# Shaping a nanobody against a phage baseplate plug protein

The target is a phage baseplate plug family protein from Desulfovibrio, or possibly one domain of it. Its site is a helical surface, with acidic side chains beside an aromatic one, and the neighboring loops and strands.

Target sequence: MLELPLEATVNQEFLVTLGEQDCTVALYQRGAGMYLDLRVGGVTVCQGAICQPGIGIIQAATDTFEGQLYMLDERSRPDQQQAPQWTGLGTRWRLYWLTPEEVDEVETANFEAALNG

Starting nanobody (VHH): QVQLVESGGGLVQAGGSLRLSCAASGYTSSVRVYGWFRQAPGKEREGVAAMFVRTGVTLYADSVKGRFTISRDKGKNTVYLQMDSLKPEDTATYYCAASTNFNIFGGDSHWGQGTQVTVSS

This is the structural model for those sequences.
Amino acid sequence: MLELPLEATVNQEFLVTLGEQDCTVALYQRGAGMYLDLRVGGVTVCQGAICQPGIGIIQAATDTFEGQLYMLDERSRPDQQQAPQWTGLGTRWRLYWLTPEEVDEVETANFEAALNG
Amino acid sequence: QVQLVESGGGLVQAGGSLRLSCAASGYTSSVRVYGWFRQAPGKEREGVAAMFVRTGVTLYADSVKGRFTISRDKGKNTVYLQMDSLKPEDTATYYCAASTNFNIFGGDSHWGQGTQVTVSS
Repeated sequence: MLELPLEATVNQEFLVTLGEQDCTVALYQRGAGMYLDLRVGGVTVCQGAICQPGIGIIQAATDTFEGQLYMLDERSRPDQQQAPQWTGLGTRWRLYWLTPEEVDEVETANFEAALNG
Repeated sequence: QVQLVESGGGLVQAGGSLRLSCAASGYTSSVRVYGWFRQAPGKEREGVAAMFVRTGVTLYADSVKGRFTISRDKGKNTVYLQMDSLKPEDTATYYCAASTNFNIFGGDSHWGQGTQVTVSS
């Protein structure tokens, strides 16, 4: 699991290497929503993907991007996660990349809880 | 797009067995999880079993654990649900589902048409 360092700003764009993937990430707030654009090696993977706390940001099928991005509310309990706000980026709300193996582990646990909860 | 077609449903006596099949086609290379769900008349749809493609991990609802087995034939791109020791409460329409993002309970998952399983006393 890798944290992507964020600044507390309404709009930001940065380069980051995730595993062997050279990525361009744009993160921006429009109204009450926080949105993410992702390119891998110049190829657009998503645009305007909403960042909901604890939910994988990349929802569309893709062959281009390995792993997943998660925005987490570090202040709140897992069952009380709040939507991200730009003023808390990098402190309260942090962005993580999970490897395919880590995603499988997390989603297996989440699925088991949903299946029998 | 992923397309799923279930088959193998039918009428069976309590204590009997059935094997459901789910033929997957289309853009299946990015499917992350396959699942079986069921819905009885007047009830909410419930999860039955799931298989995570990368790891091969299988999960089961407590109500079917030890009786049902999910499996996959990679060569035929087909997912199975072996149902043993069937009970009348297993009567439902069974659905195969697939997701490319692990969110198989969400609205953007892919679903088959369903196949009816009826277990008589």

All structures and outcomes here come from computation, not measurement. Numbering runs sequentially along each chain, without an antibody scheme, and swaps always name binder residues.

At the outset, the binder's CDR2 lies against the target's D104, E107, T108 and F111, while CDR3 reaches the target's F111 and Q59. Each candidate is built on the current lead, the best design so far, and compared with it.

## 1. F105I

The binder's F105, in CDR3, rests on target F111 and A114. Is F105I predicted to retain, exceed or fall short of the starting design's binding?

It falls short in the prediction, and no reliable pose emerges. Isoleucine is still hydrophobic, but it may be a poor substitute for a flat ring.

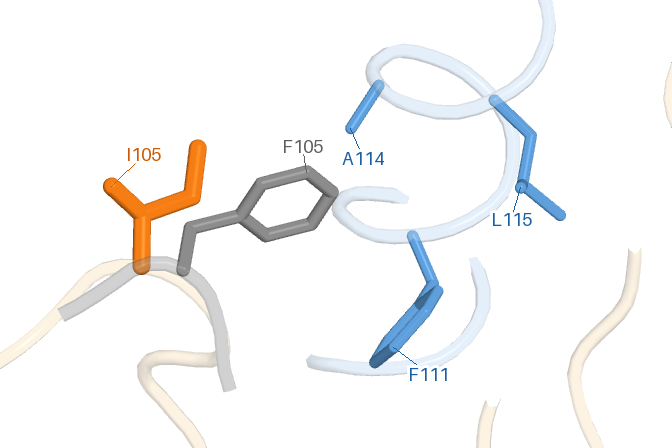
F105I is shown with target F111, A114 and L115, with the old side chain gray, the new one orange and target residues blue. Throughout, dashed lines are the polar contacts of just the one model drawn; the text goes by what most predictions agree on, which may be fewer bonds.

## 2. F52H

In CDR2, F52 lies against target E107, T108 and F111. Does F52H compromise predicted binding?

No, it is a predicted improvement and becomes the current lead. H52 touches target D104 and E107 and hydrogen-bonds to E107, so a polar ring probably suits this acidic patch. The pose also shifts. Binder R32 meets target E107, binder V33 meets target F111, and binder F102 pairs backbones with target G56, while hydrogen bonds to target N116 and Q59 disappear.

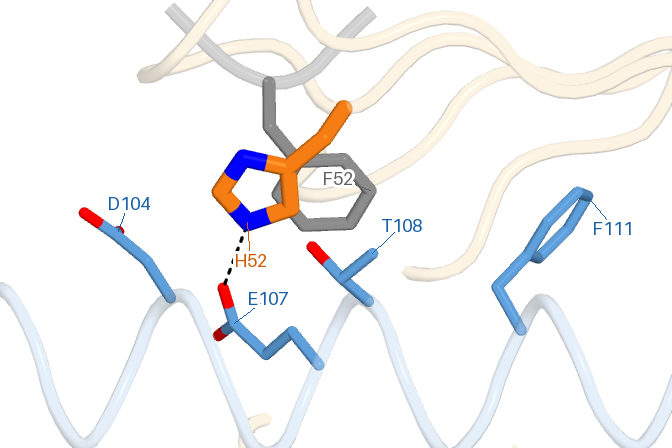
F52H is shown with target D104, E107, T108 and F111.

## 3. N103D

The CDR3 residue N103 sits against I55 in a target loop. Would N103D leave the target more firmly bound in the model?

No, much less firmly, and the model cannot place the binder with confidence. Aspartate is almost the same size as asparagine, so the likely trouble is its charge beside a hydrophobic residue, or the loss of the amide's hydrogen-bond donor.

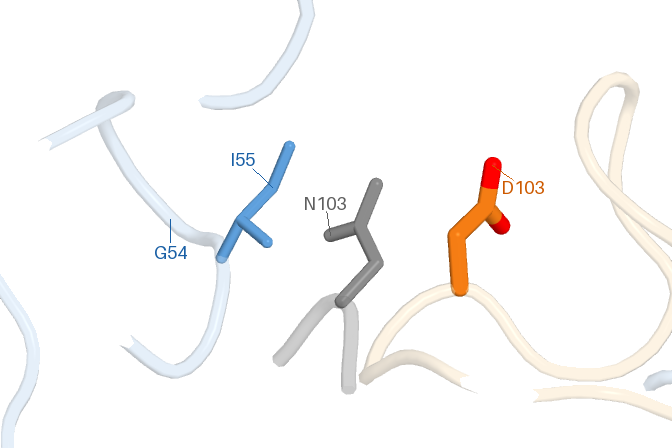
N103D is shown with target G54 and I55.

## 4. N103D+I104L

Binder N103 touches target I55. Its neighbor I104 contacts target G54 and Y70, with backbone hydrogen bonds to target G54 and N110. Does N103D+I104L cost us anything in predicted binding?

Yes, the predicted loss is large, with no dependable pose. N103D does similar damage alone, so we learn only that leucine fails to rescue it.

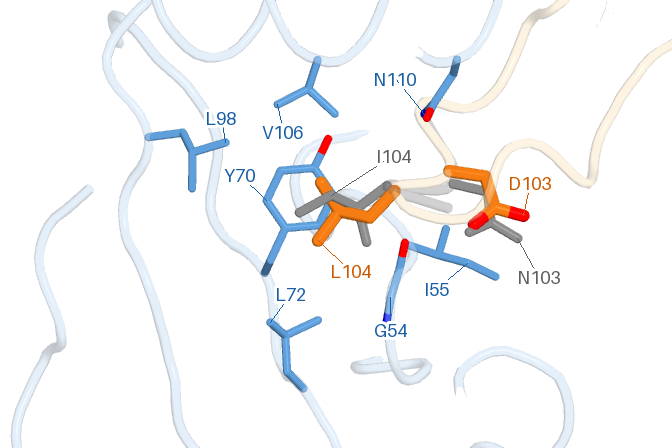
N103D+I104L is shown with target G54, I55, Y70, L72, L98, V106 and N110.

## 5. G107P

The binder's G107, in CDR3, has no lasting contact with the target. True or false: would G107P outperform the current lead in predicted binding?

False, it is predicted to underperform. Proline makes no lasting contact either, but nearby residues move. Binder F102 and I104 lose their backbone pairing with target G56 and G54 and turn toward target N110, with I104 also reaching target F111. Proline's constrained backbone probably reshapes the loop.

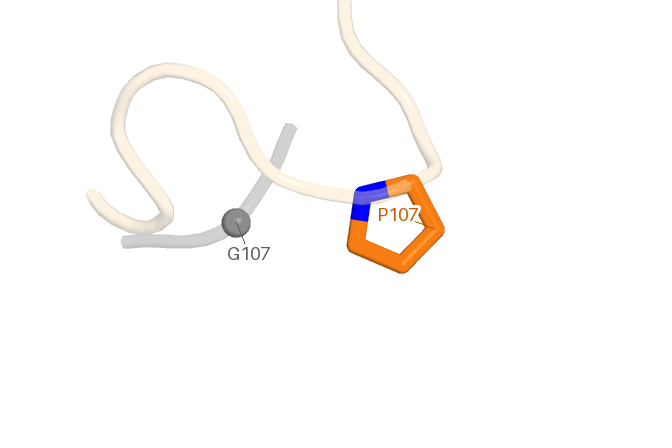
G107P is shown with the old binder laid onto the new pose, and no target residue is near enough to draw.

## 6. I104L

Binder I104 leans on target G54 and Y70, and its backbone bonds to target G54 and N110. Will I104L alone retain, exceed or fall short of the current lead's computed binding?

It falls short in the computation. Leucine keeps its hold on target G54 and Y70 and adds L72 and V106, but loses the hydrogen bond to target N110. Isoleucine's branching close to the backbone may position the loop better, and touching more residues need not make up for that.

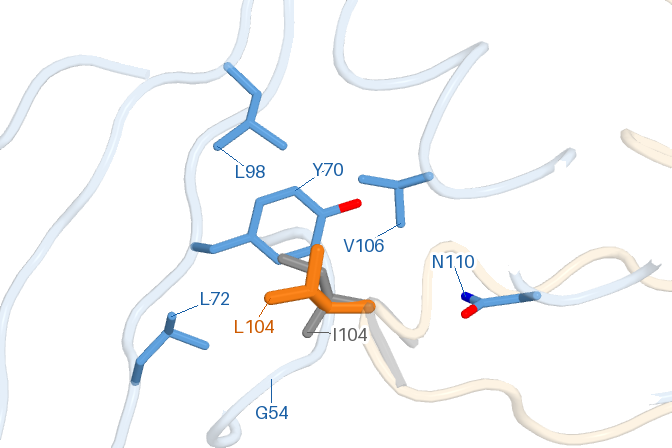
I104L is shown with target G54, Y70, L72, L98, V106 and N110.

## 7. F102W

In CDR3, F102 forms a backbone-to-backbone hydrogen bond with target G56. Does F102W compromise modelled binding?

Yes, the modelled loss is severe, and the pose becomes uncertain. Tryptophan's double ring may be too bulky to fit where the two backbones meet.

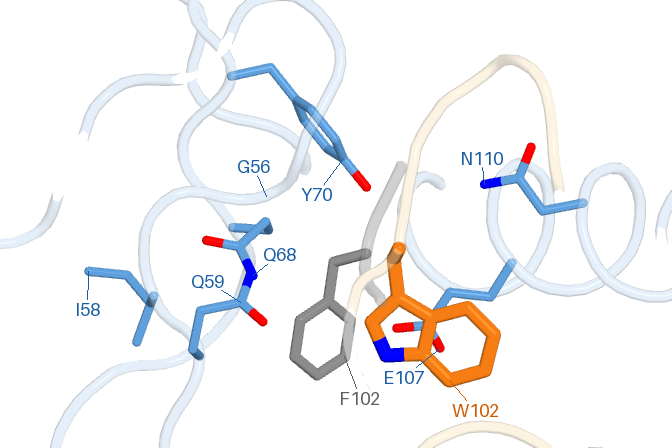
F102W is shown with target G56, I58, Q59, Q68, Y70, E107 and N110.

## 8. R54Y+L59R

In CDR2, R54 forms a salt bridge with target D104, and L59 lies on target F111 and E112. Is the target expected to be held more firmly with R54Y+L59R?

No, far less firmly by prediction, and without a trustworthy pose. One swap removes a charge partner for the target's aspartate, and the other puts a charge against its aromatic ring. Either could be responsible.

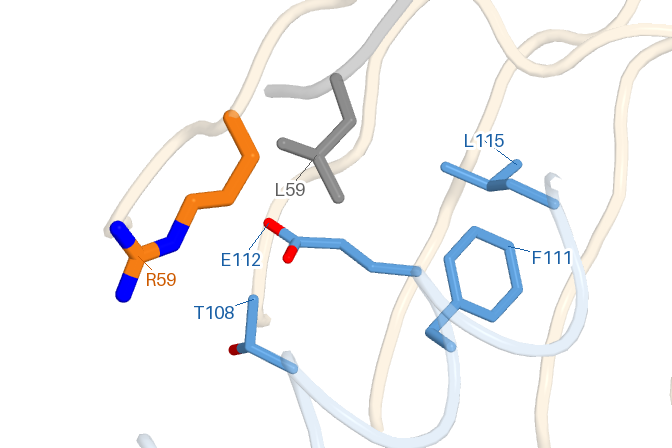
L59R is shown with target T108, F111, E112 and L115.

## 9. F102P

Binder F102 pairs its backbone with target G56. Does F102P cost us any computed binding?

Yes, computed binding drops. P102 touches target E107, but the bond to target G56 is gone and binder N103 leaves target I55. Proline has no backbone NH and little freedom to turn, which probably disrupts the pairing between the loops.

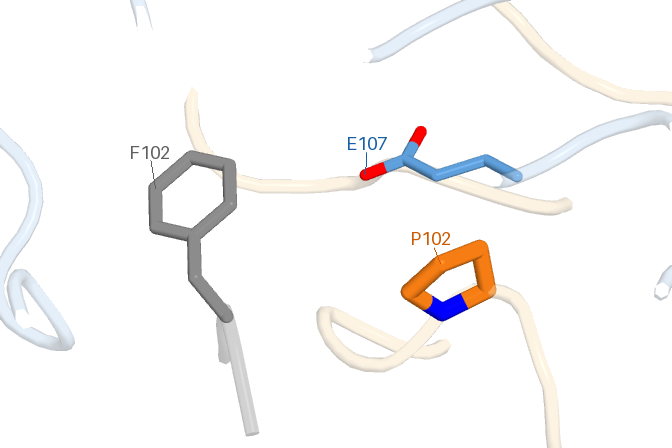
F102P is shown with target E107, with the old binder laid onto the new pose.

## 10. L59D

Binder L59 covers part of target F111 and E112. True or false: would L59D beat the current lead's predicted binding?

False, it is predicted to do much worse, and no convincing pose is found. Aspartate likely gives up hydrophobic contact with target F111 while bringing a negative charge near target E112.

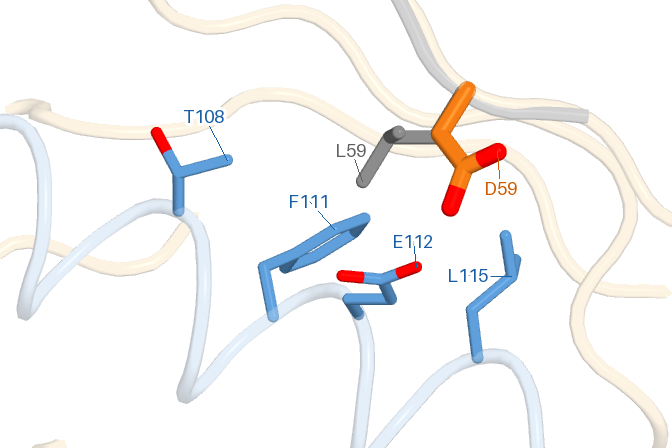
L59D is shown with target T108, F111, E112 and L115, with the variant laid onto the earlier design's pose.

## 11. D108F

The binder's D108, in CDR3, makes no consistent contact with the target. Is D108F predicted to retain, exceed or fall short of the current lead's binding?

It exceeds it by a wide predicted margin and takes the lead. The new ring settles on target F111. Elsewhere, binder R32 gains a salt bridge to target D104, the backbone of binder N101 bonds to target Q59, and binder F102 meets target V103. Both adding an aromatic partner and removing a negative charge near an acidic target plausibly help.

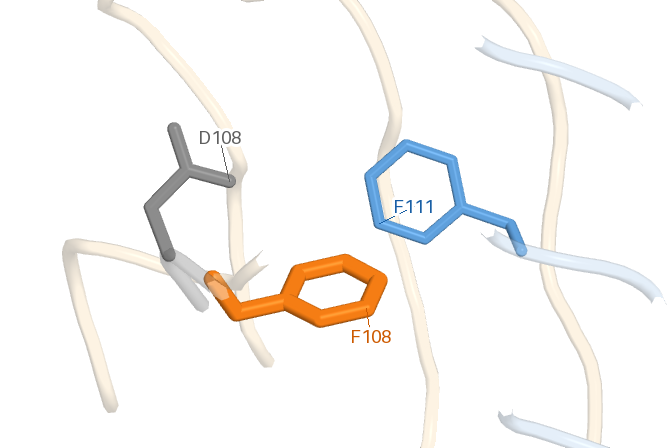
D108F is shown with target F111.

## 12. N103H

Binder N103 still rests on target I55. Does N103H compromise predicted binding?

Yes, predicted binding suffers badly. Histidine also touches target I55, so the contacts do not explain the drop. Since aspartate fares poorly too, the small neutral amide itself may be needed, perhaps to support the loop's shape.

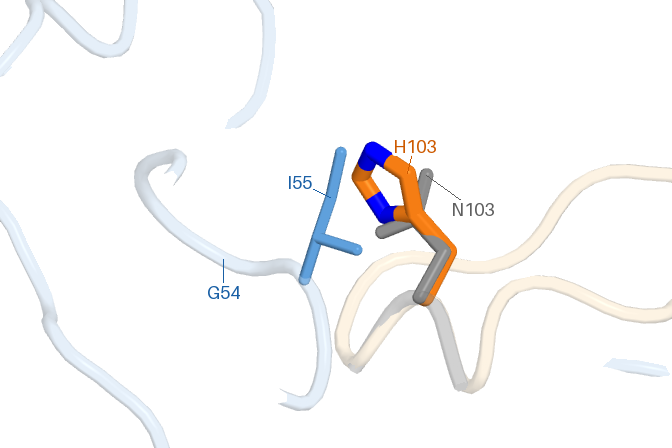
N103H is shown with target G54 and I55.

## 13. S99A+F105Y

In CDR3, S99 touches target F111, while F105 now sits among target G54, L72, P78 and Q81. Would S99A+F105Y hold the target more firmly in the model?

No, much less firmly in the model. A99 loses steady contact with the target, Y105 keeps its neighbors except target L72, and binder N101 loses its bond to target Q59. Binder F108 does reach target A114. This candidate alone cannot tell us which swap does the harm.

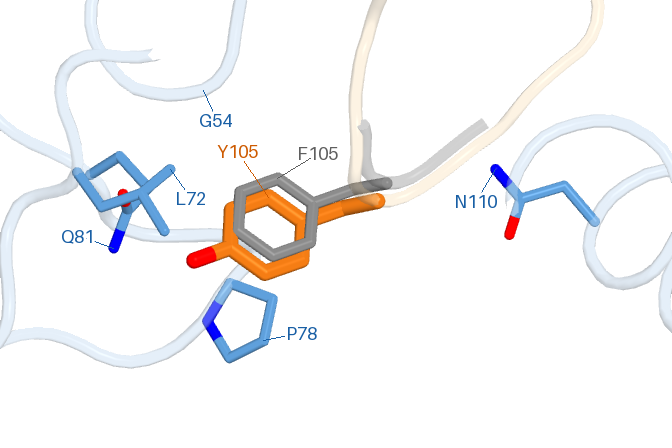
F105Y is shown with target G54, L72, P78, Q81 and N110.

## 14. H52F

Binder H52 touches target D104 and hydrogen-bonds to target E107. Does returning to phenylalanine with H52F cost us predicted binding?

Yes, some predicted binding is lost. F52 lies on target E107, T108 and F111, but its side chain cannot make the hydrogen bond. Binder R32 loses target D104 and E107, and binder R54 packs less against D104, although binder F102 gains contacts. Histidine appears to support a wider polar network.

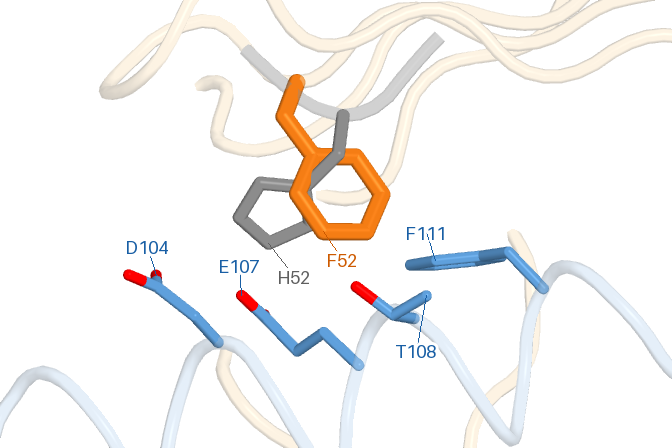
H52F is shown with target D104, E107, T108 and F111.

## 15. F108T

Binder F108 lies against target F111. True or false: would F108T outperform the current lead in computed binding?

False, it is computed to underperform. Threonine makes no persistent contact, binder N101 loses its bond to target Q59, and binder F102 loses its bond to target Y70 and its contact with V103. Threonine is neutral too, so charge removal probably does not account for all of phenylalanine's benefit.

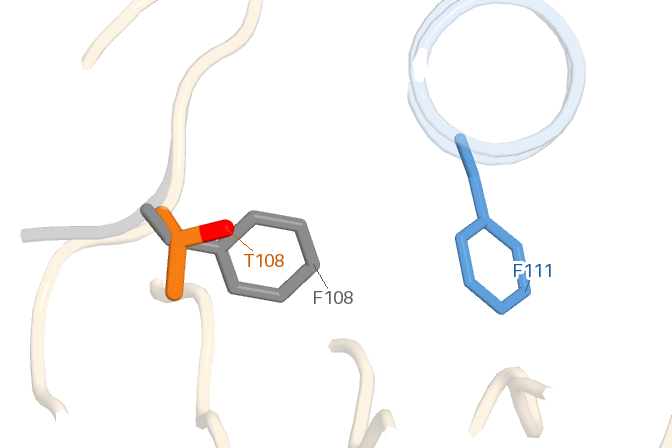
F108T is shown with target F111.

## 16. F105Y

Binder F105 contacts target G54, L72, P78 and Q81. Will F105Y alone retain, exceed or fall short of the current lead's predicted binding?

It roughly retains it in the prediction, and the lead is unchanged. Tyrosine stays on target P78 and Q81 while releasing G54 and L72, so either ring seems acceptable. The large loss with S99A+F105Y therefore points to S99A, alone or in combination.

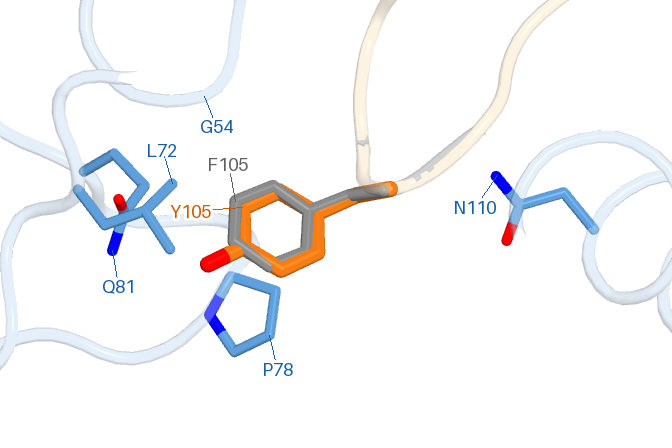
F105Y is shown with target G54, L72, P78, Q81 and N110.

## 17. F102Y

Binder F102 now touches target Y70 and V103, with backbone bonds to target G56 and Y70. Does F102Y compromise modelled binding?

No, modelled binding improves, and this becomes the current lead. Y102 keeps those contacts, binder N101 gains target I55, and binder F108 slips off target F111. No new hydrogen bond appears to explain the gain. Tyrosine may simply preserve the fit of a single ring, which neither tryptophan nor proline offers, while adding a polar tip.

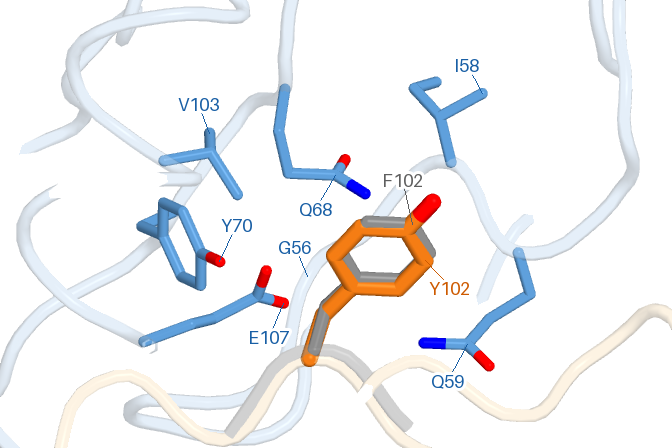
F102Y is shown with target G56, I58, Q59, Q68, Y70, V103 and E107.

## 18. A50T+R54S

In CDR2, A50 touches target F111, and R54 makes its salt bridge to target D104. Is A50T+R54S expected to grip the target more firmly?

No, the expected grip is weaker. T50 adds target L115, and S54 offers target D104 only a hydrogen bond. Binder N101 trades contact with target I55 for backbone pairing with G56. The missing salt bridge is a plausible cause, but neither swap is tested alone.

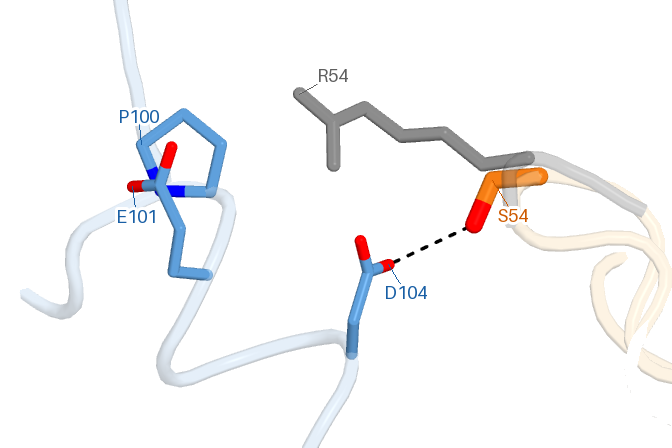
R54S is shown with target P100, E101 and D104.

## 19. V33G+G107I

Binder V33, in CDR1, rests on target F111, while binder G107 has no stable contact. Does V33G+G107I cost us anything in predicted binding?

No, it gains predicted binding and takes the lead. G33 only grazes target F111, and I107 just brushes target P78. Around them, binder A50 moves from target F111 to L115, binder S99 meets target F111, and binder L59 reaches target T108, while binder H52 and N101 each give up some packing. The gain may come from this resettling, and neither swap can be credited separately.

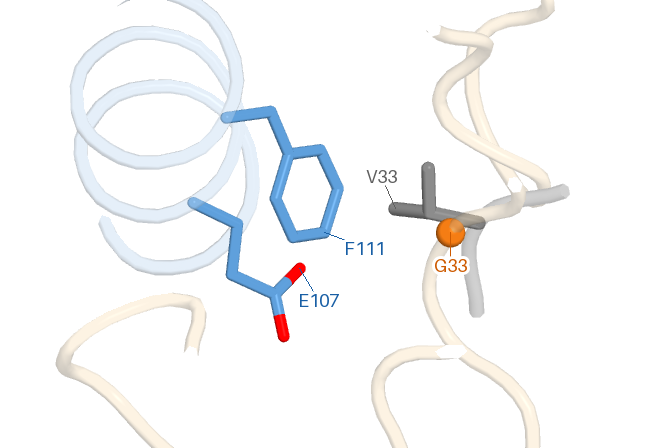
V33G is shown with target E107 and F111.

## What does this target want from a binder?

The best design carries V33G+F52H+F102Y+G107I+D108F. It is predicted to bind far better than the start, and its interface is modelled with confidence.

Final sequence: QVQLVESGGGLVQAGGSLRLSCAASGYTSSVRGYGWFRQAPGKEREGVAAMHVRTGVTLYADSVKGRFTISRDKGKNTVYLQMDSLKPEDTATYYCAASTNYNIFGIFSHWGQGTQVTVSS

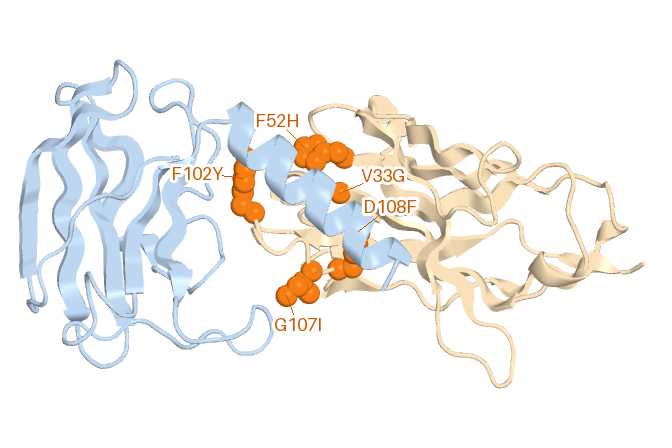
The final complex is shown with the target pale blue, the binder pale orange and the side chains that differ from the start as orange spheres.

At the target's acidic D104 and E107, the predictions favor positive charges and hydrogen bonding, supplied by binder R32, R54 and H52. Around target F111, they favor an aromatic ring at binder position 108 and leucine at 59, with serine kept at 99.

Along the target loop from G54 to Q59, they favor a CDR3 that can pair backbones, through binder N101, Y102 and I104. Of the side chains tried, the preferred ones are tyrosine at binder position 102, asparagine at 103, isoleucine at 104, and phenylalanine or tyrosine at 105. Glycine at 33 and isoleucine at 107 are supported only as a pair.

The predictions argue against aspartate at binder positions 59, 103 and 108, proline at 102 or 107, tryptophan at 102 and histidine at 103. Both candidates that replace binder R54 also fare worse, though each carries a second swap.